The target is an antitoxin Xre/MbcA/ParS-like toxin-binding domain-containing protein from Mycobacteriales.

Target sequence: MAADDPLSQQRVLFLADVFSRAQLAKWIGVSPSQTSRWASGEERPGPAAAPALIDLEHVYSRARLVWGGDSARIWMESANAFLGGARPLDVLLTDGPARVLQALDAEMWGGAA

Starting minibinder sequence: SEELERYIRMLERNIDEAVELYILAVEFLISLVEKYREAAASGEGSEEELERLREKIYNVIEYMSFLIYYMRMFLIPKLERMREALRREAS

The predicted pose of the binder on its target:
């Protein structure tokens, strides 16, 4: 039941503004037309995409505490030493949000727990 | 309906998350203000470091304001509308 996102239209509009519709579609692995139908409300993301979009919004919201403007987006898209050189965006899809949130904690507090 | 109940649960989770993020923002803001005060008082902080800390402080405050706006103007009103719709279904 975690796959159904009744707030998905607003979430997709927000994320597409941050990451562009093209990049968001590429990241999720869907067509740009499917992303457009999500943004218009004609369709909700399916069970694979909905959790990923929720996780992305959550992680980006945390990153926005540390960085303003485009810097949070750039951080998400850039190779990250805490993540072994992987991009936070990619780690989010493969491993979920926990490691990416740990990398953000390192940015906020200077690392170690 | 089950769909209305799912809407309500998701809105409640989003409100909880926004509150948690706000609390974290307060903690981070306190740490930034302490770092700024220490750097300014000690003379160890370069002008560049002081400016970087000010920018971070302003960013956190601005985002905290956004979080309150988002909860007050979107999440909470939508939750109340969905709860009312569910109550009407039950009658």
């Amino acid at each position: 039941m975690a796959a159904d996102d009744p707030l998905s239209q607003q979430r997709v509009l927000f994320l597409a503004d941050v990451f562009s519709r093209a990049q968001l579609a590429k990241w999720i692995g869907v067509s740009p037309s499917q992303t457009s139908r999500w943004a218009s409300g004609e369709e909700r993301p399916g069970p694979a995409a909905a959790p990923a979009l929720i996780d992305l919004e959550h992680v980006y919201s945390r990153a926005r505490l540390v960085w303003g403007g485009d810097s949070a987006r750039i951080w998400m898209e850039s190779a990250n030493a805490f993540l072994g050189g992987a991009r936070p965006l990619d780690v989010l899809l493969t491993d979920g949000p926990a490691r990416v949130l740990q990398a953000l904690d390192a940015e906020m507090w200077g690392g170690a727990a | 309906s089950e769909e209305l109940e799912r809407y309500i649960r998701m809105l409640e989770r989003n409100i909880d998350e926004a509150v948690e993020l706000y609390i974290l923002a307060v903690e981070f803001l306190i740490s930034l203000v302490e770092k700024y005060r220490e750097a300014a008082a000690s003379g160890e902080g370069s002008e560049e470091e002081l400016e970087r800390l000010r920018e971070k402080i302003y960013n956190v405050i601005e985002y905290m304001s956004f979080l309150i706006y988002y909860m007050r103007m979107f999440l909470i009103p939508k939750l109340e509308r969905m709860r009312e719709a569910l109550r009407r279904e039950a009658s």

All structures and binding effects here are predictions from computer-generated interfaces, not measurements.

## Round 1: positions 31 and 73

The binder's edits are serine 31 to phenylalanine and methionine 73 to phenylalanine. Ser31, in the first helix, only grazes the target's Trp109, while Met73, in the second, makes no consistent target contact.

The modelled interface improves, and this variant becomes the running best. Phe31 rests against Trp109, Phe73 remains uninvolved, and the binder's Tyr7 gains a hydrogen bond to the backbone of target Pro6. Aromatic packing at position 31 is a plausible cause, though neither edit is tested alone.

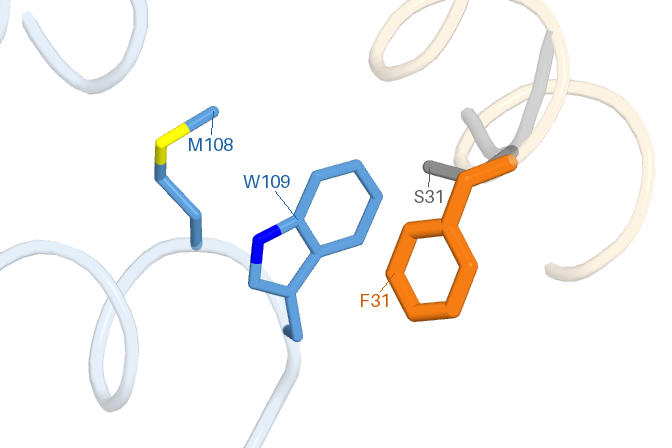
Serine 31 to phenylalanine near target Met108 and Trp109, with the old side chain gray, the new one orange and target residues blue. Dashes in these pictures mark polar contacts in a single prediction; the discussion ignores those that don't recur across predictions.

## Round 2: position 28

Phenylalanine 28 to leucine alters a first-helix residue that lies against the target's Leu65, Met108 and Trp109.

The modelled interface deteriorates, so Phe28 stays. Leucine reaches the same partners, but the binder's Tyr7 loses its hydrogen bond to target Pro6. A broad, flat ring probably covers this hydrophobic patch better than a smaller, branched side chain.

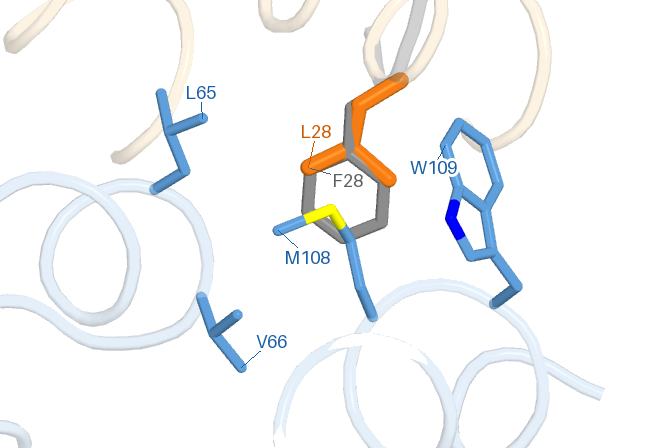
Phenylalanine 28 to leucine beside target Leu65, Val66, Met108 and Trp109.

## Round 3: position 28

Phenylalanine 28 to arginine offers a long, charged side chain to the target's Leu65, Met108 and Trp109 in place of the ring.

Here the modelled interface deteriorates, and the edit is dropped. Arg28 keeps those neighbours and hydrogen-bonds to the backbones of Leu65 and Met108. However, the binder loses Leu21's packing against Leu65, Asn59's bond to the Leu65 backbone and Tyr7's bond to Pro6. In this setting, the new bonds apparently fail to repay the losses.

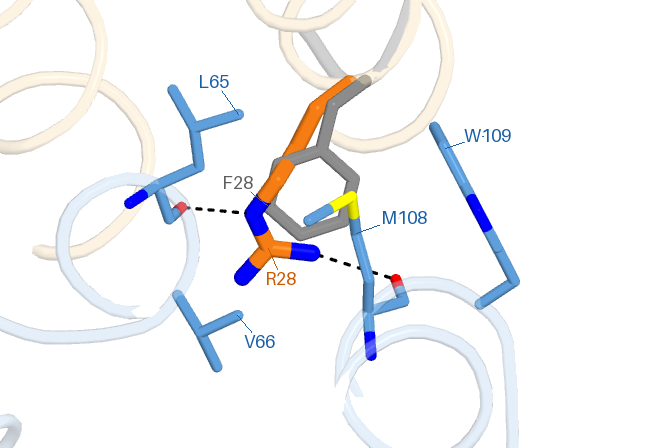
Phenylalanine 28 to arginine beside target Leu65, Val66, Met108 and Trp109.

## Round 4: positions 3 and 28

Glutamate 3 to tyrosine accompanies phenylalanine 28 to isoleucine. Near the binder's amino terminus, Glu3 forms a salt bridge with target Arg44 but sits close to the like-charged Asp4. Phe28 covers the hydrophobic patch around target Trp109.

The modelled interface deteriorates sharply, and neither edit is kept. The binder can no longer be placed reliably, so new contacts cannot be read. Losing the salt bridge, the ring or both could be responsible.

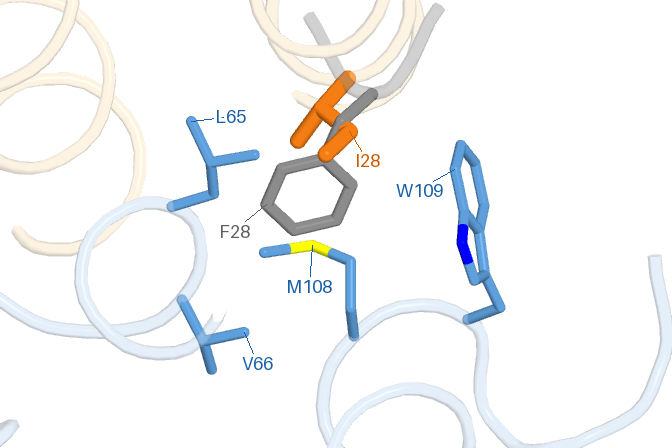
Phenylalanine 28 to isoleucine near target Leu65, Val66, Met108 and Trp109.

## Round 5: positions 24, 31 and 60

The edits are leucine 24 to glutamate, phenylalanine 31 to lysine and valine 60 to alanine. Leu24 nestles against the target's Arg62, Leu65 and Met108, Phe31 meets Trp109, and Val60 brushes Leu65.

A large deterioration of the modelled interface follows, leaving the running best unchanged. No dependable binding arrangement emerges. Charged groups are costly to strip of water, so placing them against nonpolar surface may be the cause, although the edits cannot be separated.

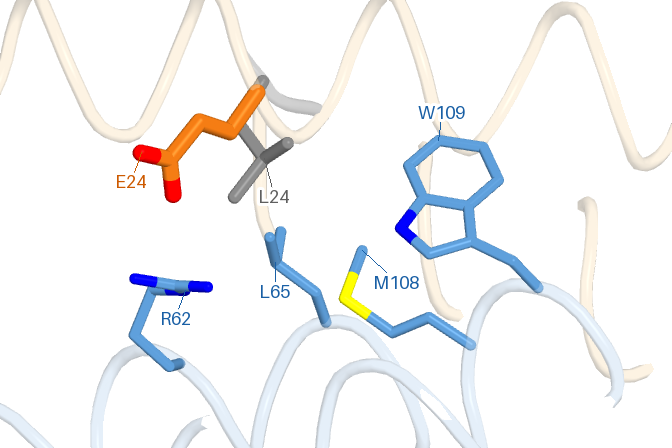
Leucine 24 to glutamate, superimposed on the earlier complex, with target Arg62, Leu65, Met108 and Trp109.

## Round 6: positions 7, 26 and 27

The first helix receives tyrosine 7 to glutamate, valine 26 to alanine and glutamate 27 to arginine. Tyr7 lies against the target's Pro6 and Leu7 and hydrogen-bonds to the Pro6 backbone. Val26 has no lasting target contact, and Glu27 skims Trp109.

The modelled interface improves, and all three edits enter the running best. Glu7 lies against target Asp4 and Pro6 and forms a salt bridge with Arg44. Ala26 remains out of contact, and Arg27 only skims Trp109.

Elsewhere, the binder's Asn14, Ala25 and Arg52 gain packing against target Leu7, Leu65 and Ala113, respectively. Binder Met10 loses Leu7, and Asn59 loses its packing against Trp67 and a hydrogen bond to Arg64. The salt bridge may help, but so may the wider rearrangement or the companion edits.

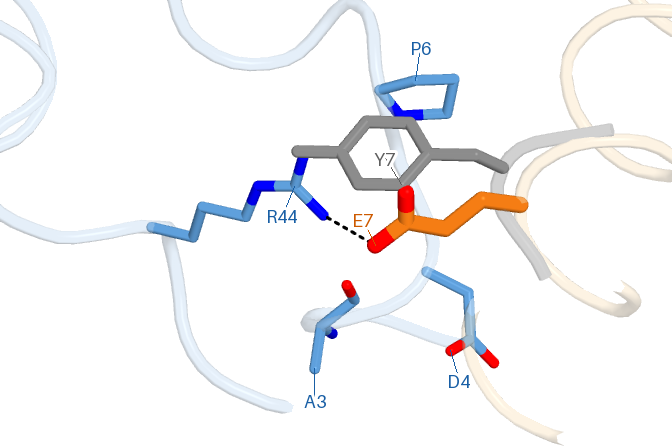
Tyrosine 7 to glutamate, with the old binder superimposed on the new complex, near target Ala3, Asp4, Pro6 and Arg44.

## Round 7: position 78

Lysine 78 to leucine changes a second-helix residue that leans on the target's Pro6 and Leu7.

The modelled interface holds about level, and Lys78 is retained. Leu78 makes only glancing contact with Leu7. Lysine's long hydrocarbon stem can itself pack against nonpolar groups, but the reduced contact with leucine suggests that little depends on it here.

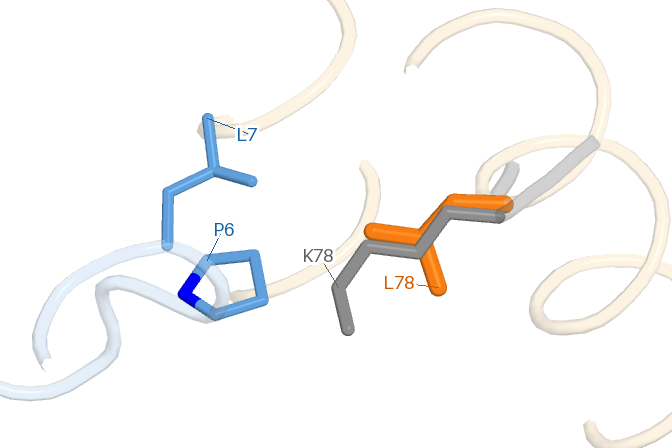
Lysine 78 to leucine beside target Pro6 and Leu7.

## Round 8: positions 7, 28 and 62

This round combines glutamate 7 to arginine, phenylalanine 28 to arginine and glutamate 62 to aspartate. Glu7 pairs with target Arg44 and touches Asp4 and Pro6. Phe28 now rests on Met108 and Trp109, while the binder's Glu62 has no regular target partner.

The modelled interface deteriorates, and the variant is set aside. Arg7 still touches Asp4 and Pro6 but brings positive charge near Arg44, which now pairs with binder Glu3. Arg28 packs into the patch and bonds to the Leu65 and Met108 backbones, while Asp62 makes no steady contact. The binder also loses Phe31's contact with Ala112, Arg52's with Ala113 and Lys56's hydrogen bond to the Val66 backbone. These losses may matter, but no single edit can be blamed.

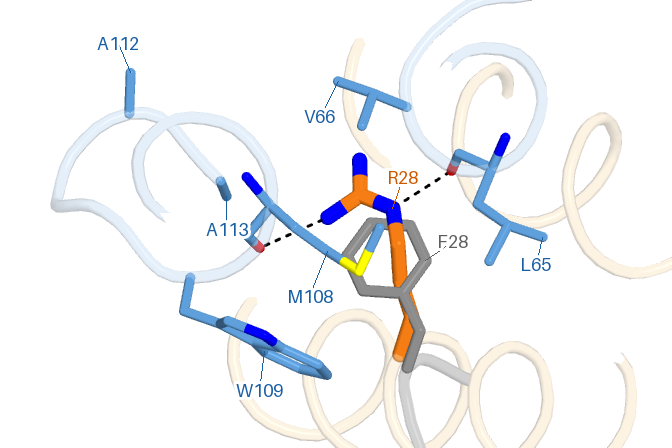
Phenylalanine 28 to arginine among target Leu65, Val66, Met108, Trp109, Ala112 and Ala113.

## Round 9: positions 7, 21 and 63

Glutamate 7 to phenylalanine joins leucine 21 to serine and tyrosine 63 to glutamate. Glu7 bridges to target Arg44, and Leu21 contacts the target's Ser61 and Arg62. From the second helix, Tyr63 hydrogen-bonds to Ser61 and lies along Arg64 and Leu65.

The modelled interface deteriorates severely, and the running best stands. The binder's position becomes uncertain. Removing nonpolar surface from both binder helices where they meet the same target helix is a possible cause, as is losing the salt bridge.

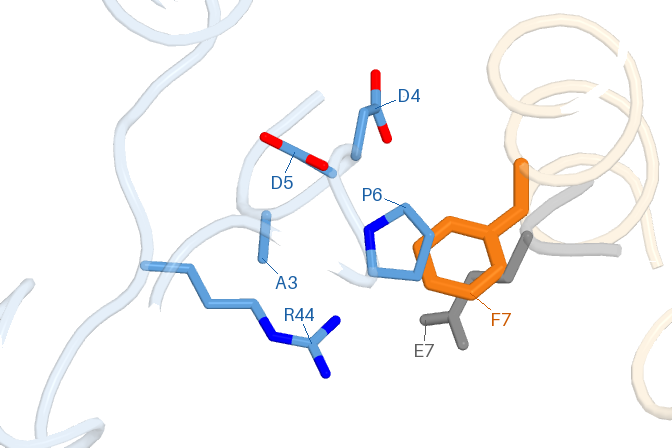
Glutamate 7 to phenylalanine near target Ala3, Asp4, Asp5, Pro6 and Arg44.

## Round 10: positions 28, 59 and 75

The edits are phenylalanine 28 to leucine, asparagine 59 to histidine and leucine 75 to valine. Phe28 contacts target Met108 and Trp109. In the second helix, Asn59 hydrogen-bonds to the backbones of target Arg64 and Leu65, and Leu75 touches Leu7.

The modelled interface deteriorates heavily, and all three edits are discarded. No trustworthy complex is predicted. Leu28 was already unfavorable alone; histidine may also fail to reproduce asparagine's bonding geometry, and valine may fall short of Leu7.

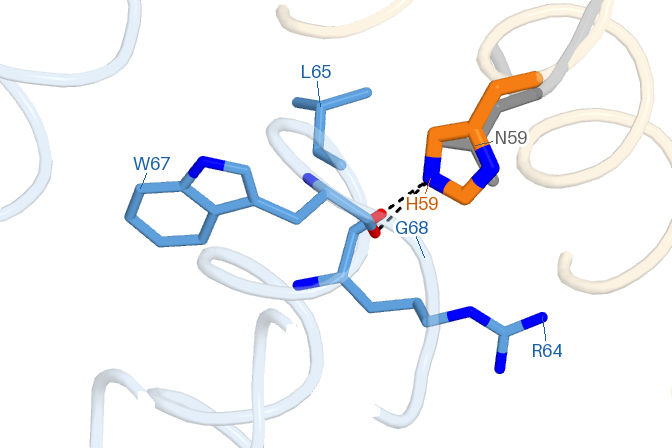
Asparagine 59 to histidine beside target Arg64, Leu65, Trp67 and Gly68.

## Round 11: positions 11, 27 and 28

Leucine 11 to isoleucine, arginine 27 to serine and phenylalanine 28 to methionine are made together. Leu11 meets target Leu7, Arg27 lightly brushes Trp109, and Phe28 sits against Met108 and Trp109.

Again the modelled interface deteriorates greatly, so nothing is carried forward. Without a credible placement, contacts offer no explanation. Isoleucine and methionine preserve hydrophobicity but change shape, which may matter at these sites; the serine's share is unknown.

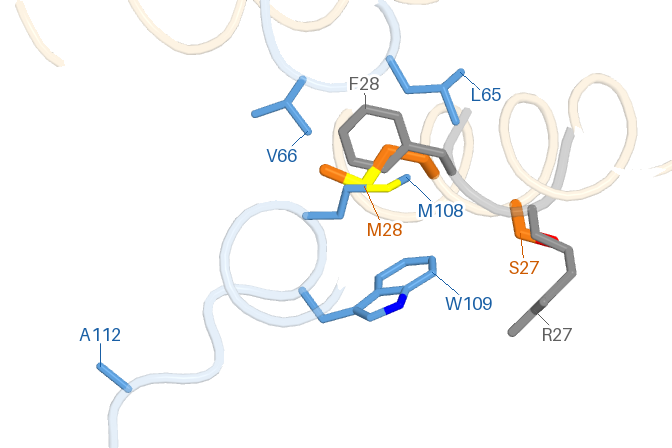
Phenylalanine 28 to methionine and arginine 27 to serine near target Leu65, Val66, Met108, Trp109 and Ala112.

## Round 12: position 63

Tyrosine 63 to valine shortens a side chain that hydrogen-bonds to target Ser61 and lies along Arg64 and Leu65.

The modelled interface improves, making this the running best. Val63 keeps the packing against Arg64 and Leu65 without the Ser61 bond. The binder's Asn59 regains its hydrogen bond to Arg64, while Arg52 loses its contacts with target Ala112 and Ala113. The Ser61 bond is evidently dispensable, and a compact nonpolar residue may let the helices settle more favorably.

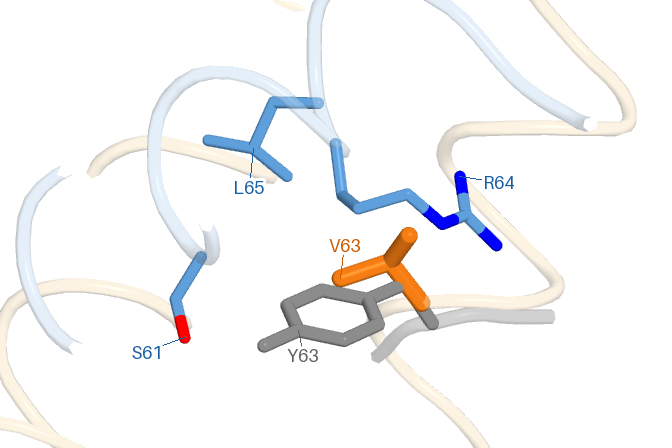
Tyrosine 63 to valine beside target Ser61, Arg64 and Leu65.

## Round 13: positions 7, 28 and 63

Glutamate 7 to arginine and phenylalanine 28 to arginine return, now with valine 63 to tyrosine. Glu7 pairs with target Arg44 while lying near the like-charged Asp4. Phe28 contacts Met108 and Trp109, and Val63 contacts Arg64 and Leu65.

The modelled interface is essentially unchanged, and the running best stays. Arg7 bonds to the Asp4 backbone but sits near Arg44, which pairs with binder Glu3. Arg28 bonds to the Leu65 and Met108 backbones, and Tyr63 restores the Ser61 bond. Binder Asn59 trades its backbone bond to Leu65 for one to Trp67, Met10 reaches target Met1, and Lys56 loses Val66.

Gains and losses may cancel. This variant differs from that of round 8 only in retaining binder Glu62, yet fares better, which contacts at that position do not explain.

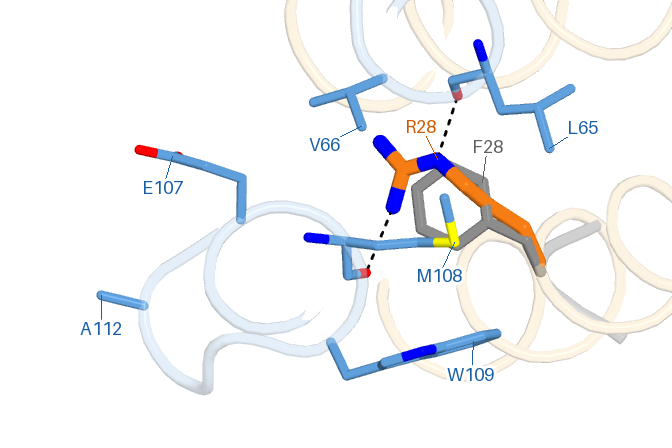
Phenylalanine 28 to arginine among target Leu65, Val66, Glu107, Met108, Trp109 and Ala112.

## Round 14: positions 52 and 59

Arginine 52 to threonine is paired with asparagine 59 to glutamine. Arg52 only grazes target Gly111, whereas Asn59 hydrogen-bonds to Arg64 and to the backbone at Arg64 and Leu65.

The modelled interface deteriorates steeply, and both edits are dropped. The binder has no well-defined placement. Glutamine's extra methylene may push its amide out of bonding position, though an effect of Thr52 cannot be excluded.

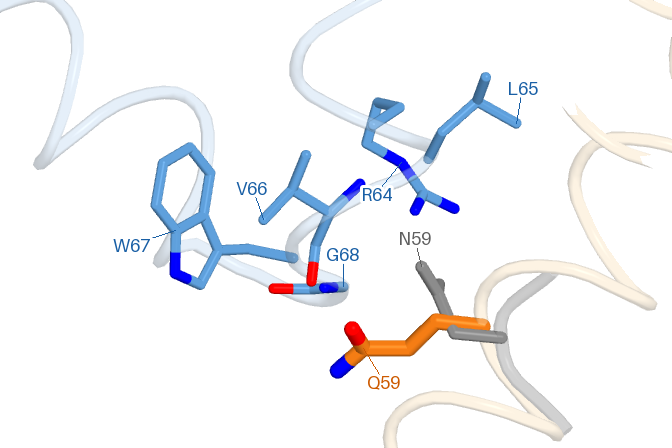
Asparagine 59 to glutamine, superimposed on the earlier complex, with target Arg64, Leu65, Val66, Trp67 and Gly68.

## Round 15: position 25

Alanine 25 to leucine enlarges a first-helix residue that touches the target's Leu65.

This single edit makes the modelled interface deteriorate drastically, so Ala25 remains. No reliable complex results. Alanine's methyl group probably fills the available space, and leucine would crowd Leu65 or the binder's own helices.

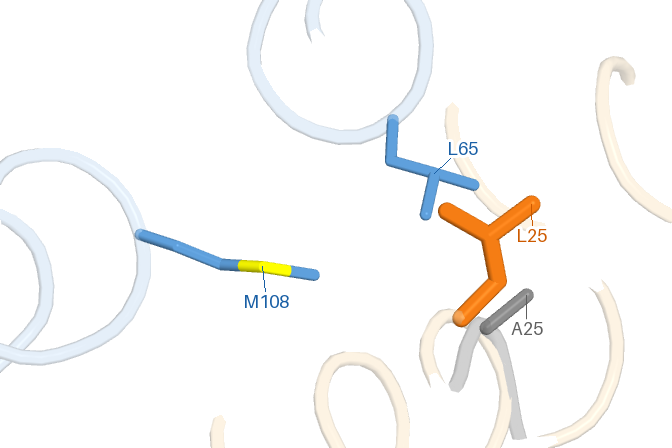
Alanine 25 to leucine, superimposed on the earlier complex, with target Leu65 and Met108.

## Round 16: positions 11 and 63

Leucine 11 to phenylalanine comes with valine 63 to serine. Leu11 rests against target Leu7, and Val63 against Arg64 and Leu65.

The modelled interface deteriorates severely, and the running best is kept. The binder's location is unresolved. Phenylalanine may be too bulky beside Leu7, or serine may lack the nonpolar surface that both valine and tyrosine supply.

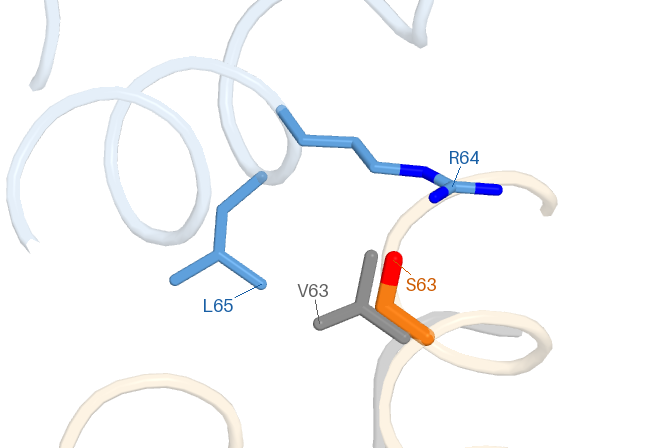
Valine 63 to serine beside target Arg64 and Leu65.

## Round 17: positions 24 and 32

The edits are leucine 24 to phenylalanine and leucine 32 to alanine. Leu24 fits against the target's Arg62, Leu65 and Met108, while Leu32 has only marginal contact with Ala112.

The modelled interface deteriorates sharply, and neither edit is adopted. With no convincing complex, the cause is uncertain. The ring may overfill the site at position 24, or Ala32 may weaken the binder's own packing.

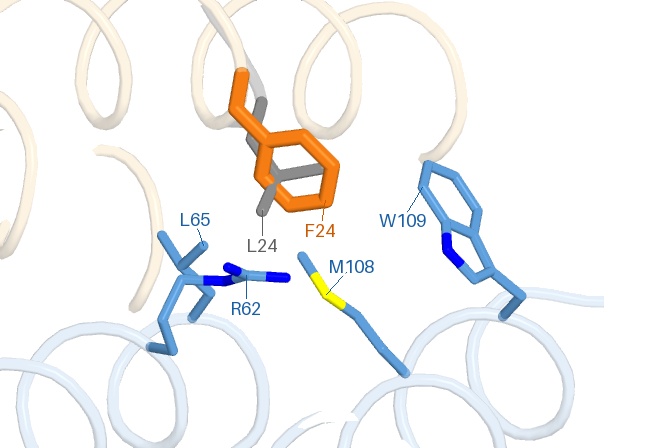
Leucine 24 to phenylalanine near target Arg62, Leu65, Met108 and Trp109.

## What the predictions favor

The best design overall comes from round 12 and carries Glu7, Ala26, Arg27, Phe31, Val63 and Phe73. Its modelled interface is confidently predicted and greatly improved over the start.

Final sequence: SEELEREIRMLERNIDEAVELYILAARFLIFLVEKYREAAASGEGSEEELERLREKIYNVIEVMSFLIYYMRFFLIPKLERMREALRREAS

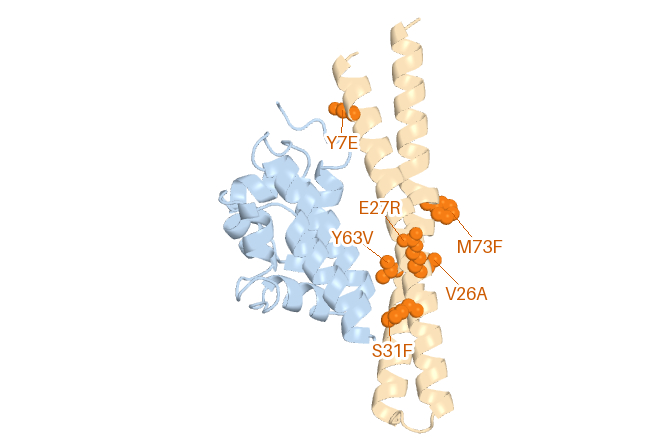
The final complex, with the target pale blue, the binder pale orange and side chains that differ from the start as orange spheres.

Around the target's Leu65, the predictions favor closely fitted nonpolar residues: binder Leu21, Leu24, a small Ala25 and a compact Val63. Nearby, binder Asn59 supplies a short amide for hydrogen bonds to Arg64 and Leu65, and Lys56 bonds to the Val66 backbone. At the target's Met108 and Trp109, the predictions favor aromatic cover from binder Phe28 and Phe31. Arginine at 28 is unfavorable alone, though tolerated in one combination.

The target's amino-terminal loop takes nonpolar contact at Pro6 and Leu7 from binder Leu11, Phe74, Leu75 and Met82. Binder Arg6 pairs with target Asp4 and Glu7 with Arg44, although position 7 can accept arginine when Glu3 takes over that pairing.

The clearest edits to avoid are enlarging binder Ala25 and replacing Phe28 with leucine. Evidence from combined edits also argues, less directly, against charge at positions 24 and 31, polar replacements at 21 and 63, and reshaping Leu11, Leu24 or Asn59.